User: The target is the DUF1830 domain-containing protein from Synechococcaceae: MTTGTCLYRNTSNQIVILRCIGPETFFQEKVVFPFEDWLFRCPPRSRVDIWTHGLTGAEQLDSINAEDLLLPAEVVPPGGG

The starting antibody Fv, numbered sequentially along each chain, is: VH: QVQLKESGPGLVAPSQSLSITCTVSGFSLTSRSINWVRQPPGKGLEWLGMIRSLGNAHYNSALKSRLSISKDNSKSQVFLKMNSLHTDDTARYYCARFRRFRLDYWGQGTTLTVSS VL: DIQMTQSPASLSASVGETVTITCRASGNISKLVAWYQQKQGKSPQLLVYYANFLEDGVPSRFSGSGSGTQYSLKINSLQPEDFGSYYCQHGYRSPSTFGGGTKLEIK

Co-folded model of the target and the binder:
């Protein structure tokens, strides 16, 4: 399984739920607090969906290719690569 | 290949509105974000804003009240609109593709002149 | 917002010289800085991203460095095609901002 390190920053005043959905049933979910950075590993071909709770329930705020959030492989290797 | 091309009105009177279209090819707007950048004659680059693949837009704080960025994914077009134009808005306007924390492809830009 | 202060604003140098351009961010940008070259009358072109990685096709005489709030672009052995303007940009958070630019001229 090939993975890379992604960086997401919640630049808003609201809590968001980040869902990373990748090949071979890869799935990861994280609550990201306002102004928090989150470094995470995922397959580069993953989709990163950003959700929040509105008055009428869950609302999807964004959908981002994980490749757009990838750091260079040498930079943040929590497993060495 | 990846290409971006801006098209706009060229000349606009003060107090009127600007609309510029960025047409892209070689990638899908459903998977990539587009940024807008302008450059007044003889001056530096100024980031105006961006639109993400899902359609959320973010703007330069100083210009936010006058800017709107939208897109039509099926036409591969991104739209920049700016209201209440001043002569200071005279600039070359670029769209550029965002990928991995950088702007890797830029259009050739289109010149807007705001003059009475 | 994070501001990028770029220096010098202009620089004269001869072919073969080595020059360094700097950018200071008003807050930590975690190396999420890119450098662009703009030749007269042309669109900007990406040179360096994530502080020190060269974009494909960029000559190795270009190099970037830095961390935290301080970043530099170095051009070794200047060539005639290197004259033009240079800009840094952070991509750490919204809004993104550019440095004020450096115009590199033939001495």
């Amino acid at each position: 399984m090939t993975t890379g390190t992604c960086l997401y920053r919640n630049t808003s005043n609201q809590i968001v739920i980040l869902r990373c959905i990748g090949p071979e049933t890869f799935f990861q979910e994280k609550v990201v607090f306002p102004f928090e950075d989150w470094l995470f590993r995922c397959p580069p071909r993953s989709r990163v969906d950003i959700w929040t709770h509105g008055l009428t329930g869950a609302e999807q705020l964004d959908s981002i290719n994980a490749e757009d959030l990838l750091l260079p492989a040498e930079v943040v290797p929590p497993g060495g690569g | 290949q990846v290409q971006l091309k801006e098209s706009g009105p060229g000349l606009v009177a003060p107090s009127q509105s600007l609309s510029i279209t960025c047409t892209v090819s070689g990638f899908s707007l459903t998977s990539r974000s587009i940024n807008w950048v302008r450059q007044p004659p003889g001056k530096g680059l100024e980031w105006l804003g961006m639109i993400r693949s899902l359609g959320n837009a973010h703007y330069n704080s100083a210009l936010k009240s006058r800017l709107s960025i939208s897109k039509d994914n099926s036409k591969s077009q991104v739209f920049l609109k700016m209201n209440s134009l001043h002569t200071d808005d005279t600039a070359r306007y670029y769209c550029a593709r965002f990928r991995r924390f950088r702007l890797d492809y830029w259009g050739q830009g289109t010149t807007l002149t705001v003059s009475s | 917002d994070i501001q990028m202060t770029q220096s010098p604003a202009s620089l004269s140098a001869s072919v073969g010289e080595t020059v360094t351009i700097t950018c200071r961010a008003s807050g930590n940008i975690s190396k999420l800085v890119a450098w662009y070259q703009q030749k007269q009358g042309k669109s900007p072109q990406l040179l360096v991203y994530y502080a020190n990685f060269l974009e494909d096709g960029v000559p190795s005489r270009f190099s970037g460095s830095g961390s935290g709030t301080q970043y530099s672009l170095k051009i070794n052995s200047l060539q005639p095609e290197d004259f033009g303007s240079y800009y840094c940009q952070h991509g750490y958070r919204s809004p993104s901002t550019f440095g004020g630019g450096t115009k590199l001229e033939i001495k």

Reply: Every structure and outcome here is a computed prediction, with no experimental confirmation.

User: What does heavy-chain S31N/R52A/R100K do as a first step?

Reply: It is predicted to be severely damaging. In the starting design, heavy-chain Arg52 forms a salt bridge with target Asp62 and rests against Ile64. Heavy-chain Arg100 lies against target Glu67 and Leu70, and the backbone of heavy-chain Ser31 hydrogen-bonds to target Asn65. Alanine cannot pair with an aspartate, which may explain the loss, but the variant cannot be placed reliably and no single mutation can be blamed. The starting design remains the current lead.

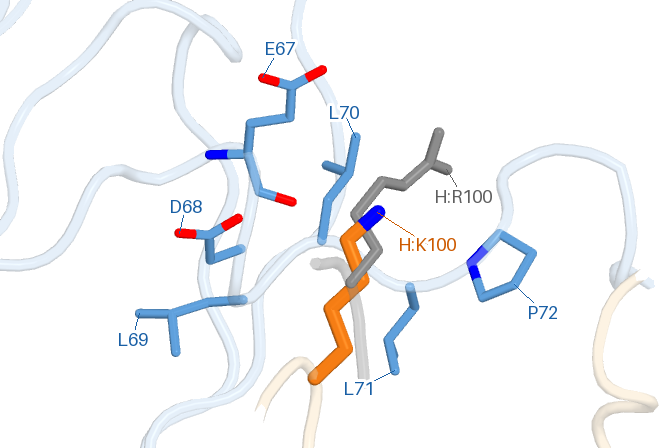
Heavy-chain R100K near target Glu67 and Leu70, with the old side chain in gray, the new one in orange and target residues in blue. Each close-up shows one of several predicted models, with close polar atoms joined by dashes; the discussion ignores those that don't recur across predictions.

User: What about heavy-chain S53K/R99N with light-chain Y50R?

Reply: This is also predicted to be very damaging, and it is dropped. Heavy-chain Ser53 has no consistent contact to lose, but heavy-chain Arg99 pairs with target Glu67, and light-chain Tyr50 covers target Leu71, Pro72 and Val75. Removing a salt bridge while putting a charge against a nonpolar patch is plausibly costly, though the new contacts are too uncertain to describe.

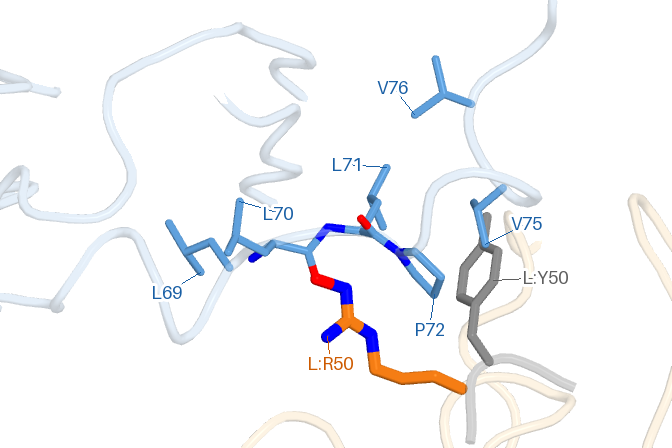
Light-chain Y50R beside target Leu71, Pro72 and Val75.

User: And heavy-chain L54N with light-chain Y50M?

Reply: The pair is predicted to be strongly damaging, so the current lead stands. Heavy-chain Leu54, which sits against target Ser63, becomes polar, and light-chain position 50 loses its aromatic ring. No dependable binding arrangement emerges. Flexible methionine may be a poor substitute for a flat ring against target Pro72, but either mutation could be responsible.

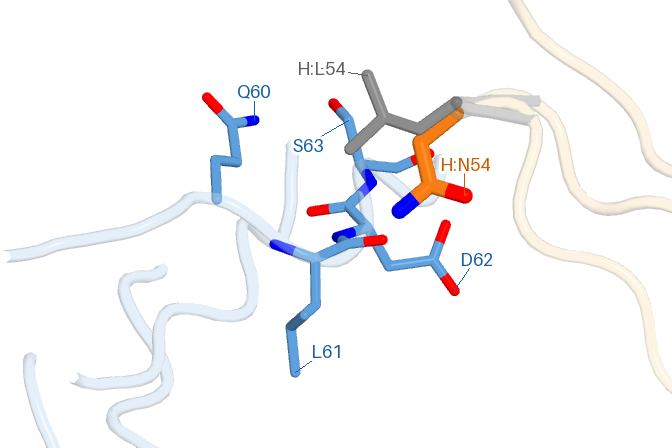
Heavy-chain L54N near target Asp62 and Ser63, with the variant laid onto the earlier design's pose.

User: How does heavy-chain S31Y/F101R fare?

Reply: It is predicted to be advantageous and becomes the current lead. Heavy-chain Phe101 lies against target Leu69, Leu70 and Leu71. Arginine in its place keeps the Leu69 contact and hydrogen-bonds to the target backbone at Leu7, Asp68 and Leu69. Even a leucine-rich surface exposes carbonyl oxygens, which arginine can bond to and phenylalanine cannot.

Heavy-chain Tyr31 keeps serine's backbone bond to target Asn65. Elsewhere, light-chain Arg93 reaches target Thr11, and light-chain Phe53 leaves target Val75. The new hydrogen bonds are a plausible source of the gain, although the two mutations are not separated.

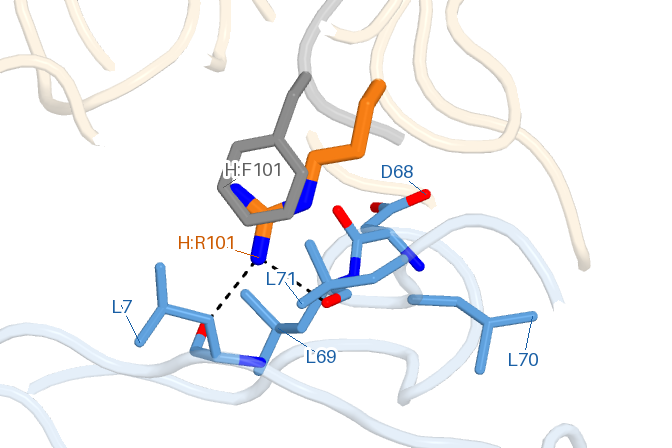
Heavy-chain F101R among target Leu7, Asp68 and Leu69.

User: What happens with heavy-chain R32L/N56L?

Reply: This step is predicted to be highly damaging and is discarded. In the current lead, heavy-chain Arg32 makes a salt bridge with target Glu67, and heavy-chain Asn56 hydrogen-bonds to target Asp62. The leucines touch the same acidic residues without those bonds, and heavy-chain Leu54 loses target Ile64. The missing charge partner for Glu67 may be the larger cost, but this pair cannot establish that.

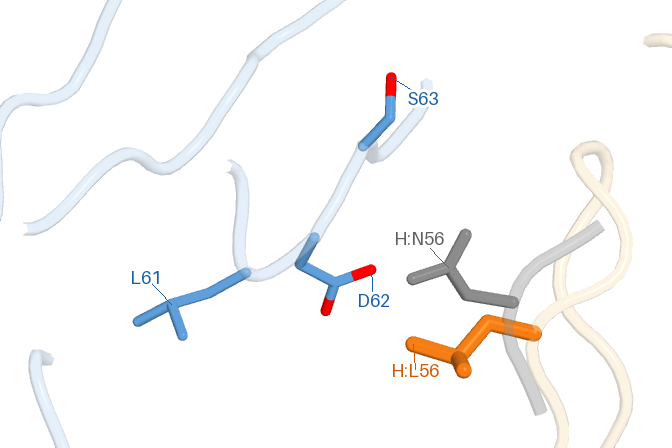
Heavy-chain N56L next to target Leu61, Asp62 and Ser63.

User: What does light-chain R93A do alone?

Reply: It is predicted to be advantageous, and the current lead takes it on. Light-chain Arg93 touches target Thr11, whereas alanine settles against target Arg9. The two arginines are close in the starting design, so relief of charge repulsion is a reasonable inference. Light-chain Tyr92 also gains target Leu7, and light-chain Leu32 takes over from Tyr50 in contacting target Leu71.

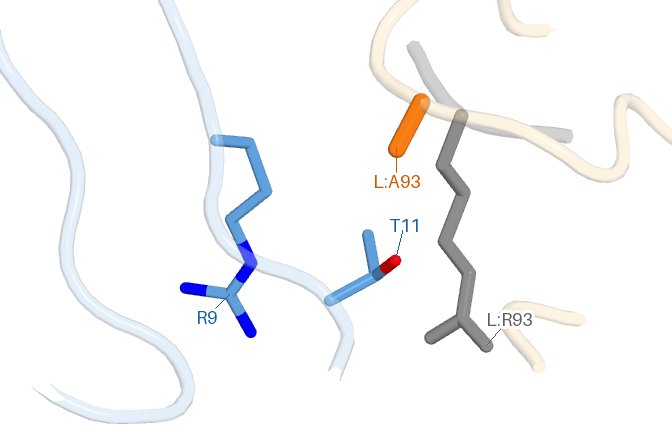
Light-chain R93A beside target Arg9 and Thr11.

User: How about heavy-chain R52T with light-chain Y50K?

Reply: The combination is predicted to be severely damaging and is not kept. It removes the heavy-chain Arg52 salt bridge to target Asp62, along with the light-chain Tyr50 ring that covers target Pro72 and Val75. The variant has no trustworthy placement. Both positions also figure in earlier large losses, which suggests they matter, though always alongside other mutations.

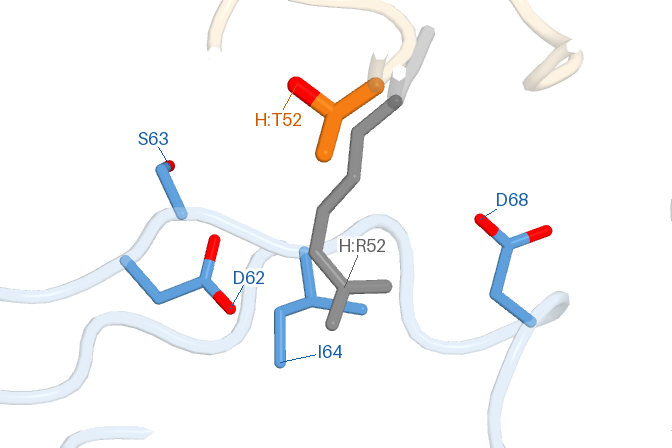
Heavy-chain R52T near target Asp62 and Ile64, with the variant laid onto the earlier design's pose.

User: And heavy-chain H58F?

Reply: It is predicted to be tolerated, with no real change, so the current lead keeps histidine. Heavy-chain His58 hydrogen-bonds to target Asp62, which phenylalanine only grazes. Heavy-chain Arg101 and light-chain Tyr50 replace light-chain Leu32 at target Leu71, while light-chain Tyr92 and Ala93 lose their respective contacts with target Leu7 and Arg9. The histidine's bond appears dispensable.

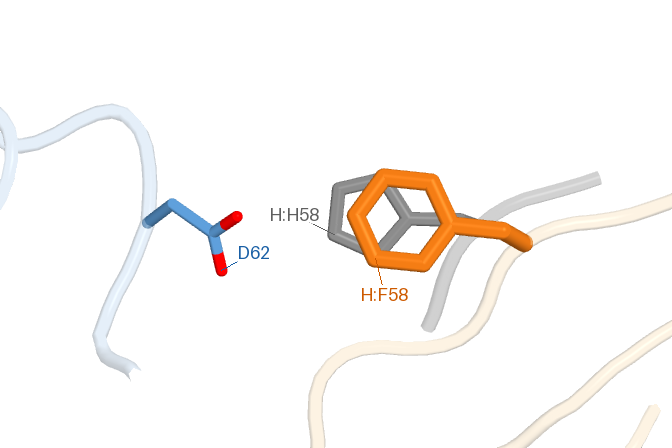
Heavy-chain H58F beside target Asp62.

User: What comes of heavy-chain H58N/R101V?

Reply: This is predicted to be damaging and is set aside. Heavy-chain Asn58 loses touch with target Asp62. Heavy-chain Val101 still meets target Leu69 and makes a backbone-to-backbone bond with target Asp68, but its side chain cannot donate arginine's hydrogen bonds. Light-chain contacts shift, and new backbone bonds from heavy-chain Tyr31 and Arg100 do not compensate. Since the previous step gives up the histidine's bond harmlessly, losing arginine is the likelier cause.

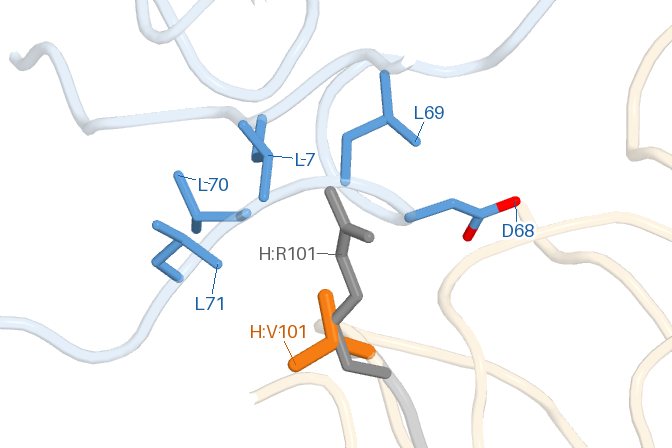
Heavy-chain R101V among target Leu7, Asp68 and Leu69.

User: What does heavy-chain S53L do?

Reply: The mutation is predicted to be tolerated but neutral, leaving the current lead as it is. Serine only brushes target Asn65, while the larger leucine lies against target Ser63 and Ile64. Neighboring heavy-chain Leu54 trades target Arg47 and Ile64 for Gln60 and Asp62. Heavy-chain Tyr31 gains a backbone bond to target Asn65 as heavy-chain Ser33 loses its bond to target Asp68, so gains and losses seem to cancel.

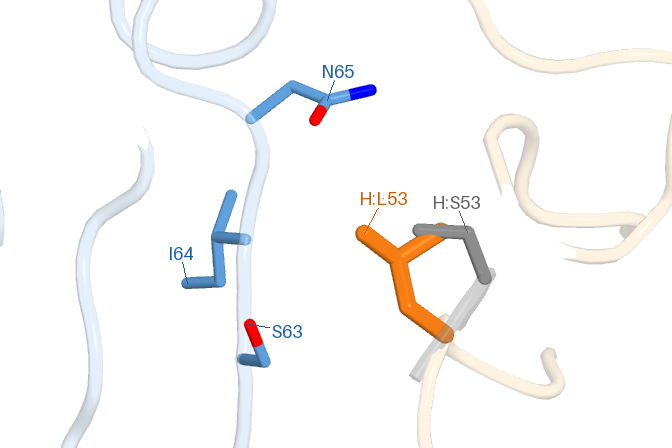
Heavy-chain S53L near target Ser63, Ile64 and Asn65, with the old binder laid onto the new pose.

User: And light-chain F53R?

Reply: It too is predicted to be tolerated, without a gain, and is not adopted. Phenylalanine's contact with target Pro72 and Glu74 gives way to a hydrogen bond to the backbone of target Ala73. Heavy-chain Thr30 and Ser53 gain hydrogen bonds, but heavy-chain Arg100 loses a salt bridge with target Glu67. It looks like an even exchange.

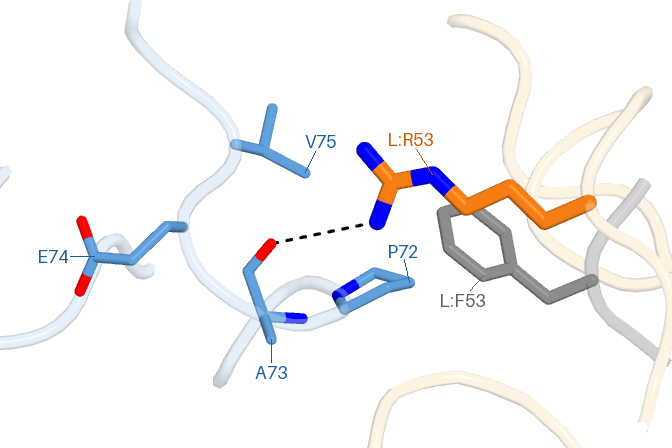
Light-chain F53R beside target Pro72, Ala73 and Glu74.

User: How does heavy-chain N56R with light-chain N52S compare?

Reply: The pair is predicted to be tolerated, about level with the current lead, which stays. Heavy-chain Asn56 hydrogen-bonds to target Asp62, whereas arginine lies along target Leu61 and Asp62 and bonds to the target backbone at Gln60 and Leu61. Light-chain position 52 makes no lasting contact either way. The contacts do not explain why the extra bonds bring no benefit.

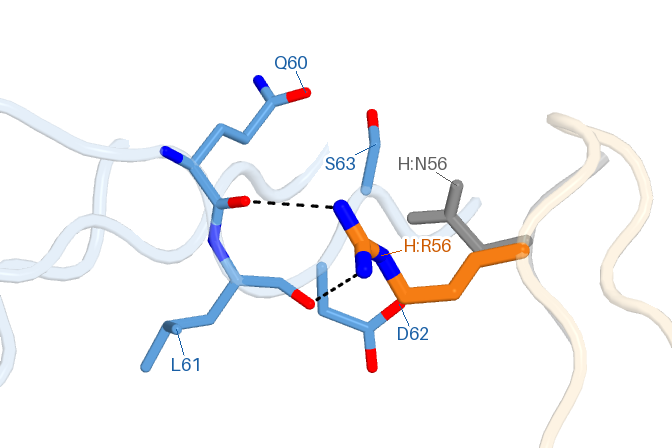
Heavy-chain N56R alongside target Gln60, Leu61 and Asp62.

User: What about heavy-chain F98I with light-chain Y92S?

Reply: This step is predicted to be damaging and is dropped. Heavy-chain Phe98 rests on target Asp68, which isoleucine hardly reaches. Light-chain Tyr92 spans target Leu7, Arg9 and Asp37 and hydrogen-bonds to the latter two, while serine merely skims target Arg9 and Thr11. Serine keeps a hydroxyl but apparently lacks the reach to use it. A new backbone bond from light-chain Asn28 to target Arg9 does not make up for the two lost rings.

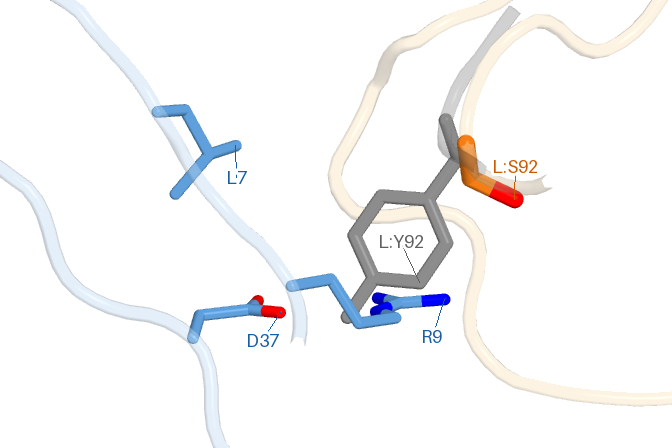
Light-chain Y92S facing target Leu7, Arg9 and Asp37.

User: What happens with heavy-chain S53L/N56L and light-chain S30Y?

Reply: Together they are predicted to be advantageous, and all three enter the current lead. The binder shifts on the target. Light-chain Ser30 scarcely reaches target Leu7 and Asp37, whereas tyrosine sits against Leu7. Heavy-chain Leu53 again meets target Ser63 and Ile64, with the same neighboring exchanges as before, and heavy-chain Leu56 touches target Asp62 without asparagine's hydrogen bond.

Because heavy-chain S53L alone is neutral, covering nonpolar Leu7 on the target with a ring is an attractive explanation, but the mutations may act jointly. The presence of Leu56 here also points toward R32L as the trouble in heavy-chain R32L/N56L.

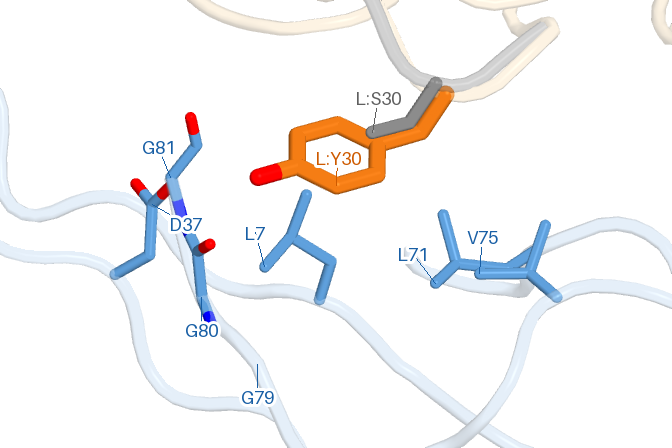
Light-chain S30Y near target Leu7 and Asp37, with the old binder laid onto the new pose.

User: And heavy-chain R32G with light-chain N28R/Y30H?

Reply: These are predicted to be damaging, so the current lead holds. Heavy-chain Gly32 loses arginine's salt bridge with target Glu67 and makes no stable contact. Light-chain His30 touches target Leu7 as tyrosine does, and light-chain position 28 is unengaged before and after. The salt bridge is again the main suspect, though glycine's flexibility or histidine's smaller ring could contribute.

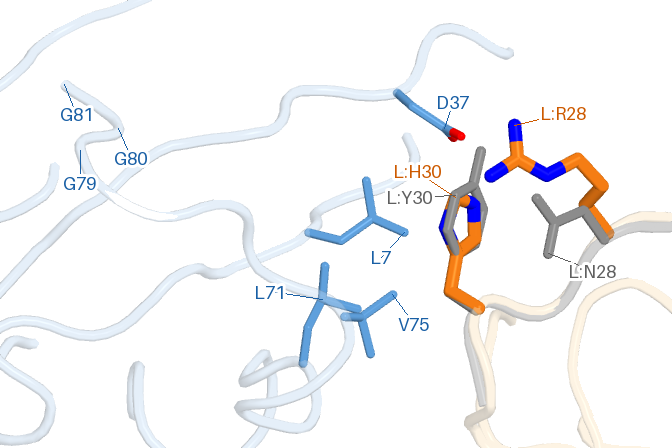
Light-chain N28R/Y30H with target Leu7, Asp37 and Leu71.

User: What does light-chain K31A do?

Reply: It is predicted to be tolerated, with essentially no change, and lysine stays. Light-chain Lys31 forms a salt bridge with target Glu74, while alanine touches target Val75 instead. Salt bridges can be worth little when water competes for the charges, which may be the case here.

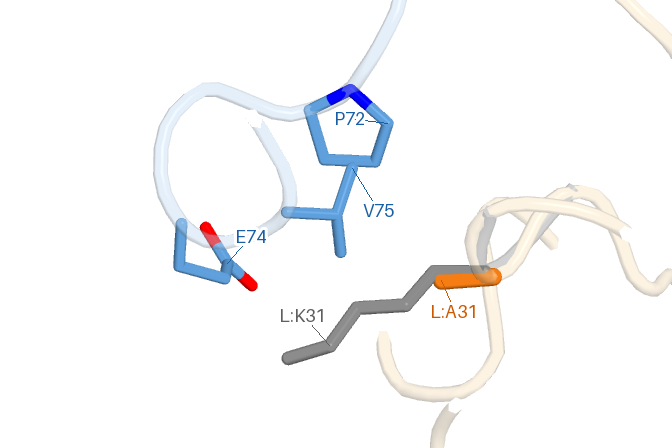
Light-chain K31A near target Glu74 and Val75.

User: Which design comes out best overall?

Reply: The current lead, carrying heavy-chain S31Y/S53L/N56L/F101R and light-chain S30Y/R93A, is predicted to be far better than the start, with a confidently modelled interface. Its sequence is: VH: QVQLKESGPGLVAPSQSLSITCTVSGFSLTYRSINWVRQPPGKGLEWLGMIRLLGLAHYNSALKSRLSISKDNSKSQVFLKMNSLHTDDTARYYCARFRRRRLDYWGQGTTLTVSS VL: DIQMTQSPASLSASVGETVTITCRASGNIYKLVAWYQQKQGKSPQLLVYYANFLEDGVPSRFSGSGSGTQYSLKINSLQPEDFGSYYCQHGYASPSTFGGGTKLEIK

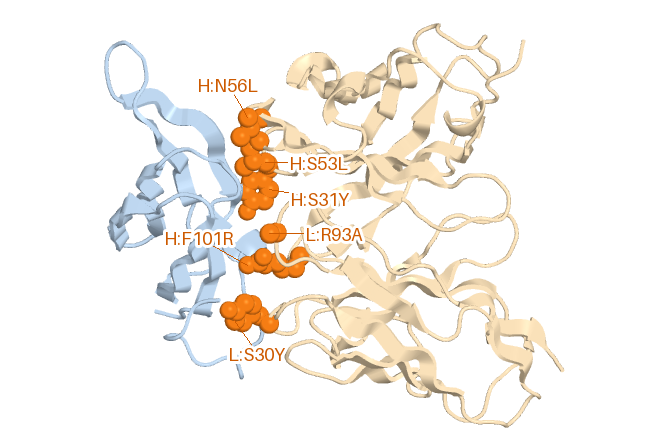
The whole final complex, with the target in pale blue, the binder in pale orange and side chains that differ from the start as orange spheres.

User: What does this target want from a binder?

Reply: The predictions favor heavy-chain arginines along the target's acidic stretch: Arg52 facing target Asp62, and Arg32 and Arg99 facing target Glu67. They also favor a long hydrogen-bond donor, heavy-chain Arg101, at the target backbone around Leu7 and Asp68 to Leu70.

Aromatic rings carry much of the rest: light-chain Tyr30 on target Leu7, light-chain Tyr50 on target Pro72, light-chain Tyr92 across target Leu7, Arg9 and Asp37, and heavy-chain Phe98 on target Asp68. These preferences are inferred from combined mutations. The only isolated gain comes from a small, uncharged residue at light-chain position 93, beside target Arg9.

Heavy-chain positions 53, 56 and 58 and light-chain positions 31, 52 and 53 appear more permissive, and extra contacts there do not necessarily improve predicted binding. The predictions argue against removing the key heavy-chain arginines, replacing those rings with smaller or nonaromatic side chains, and placing positive charge next to target Arg9.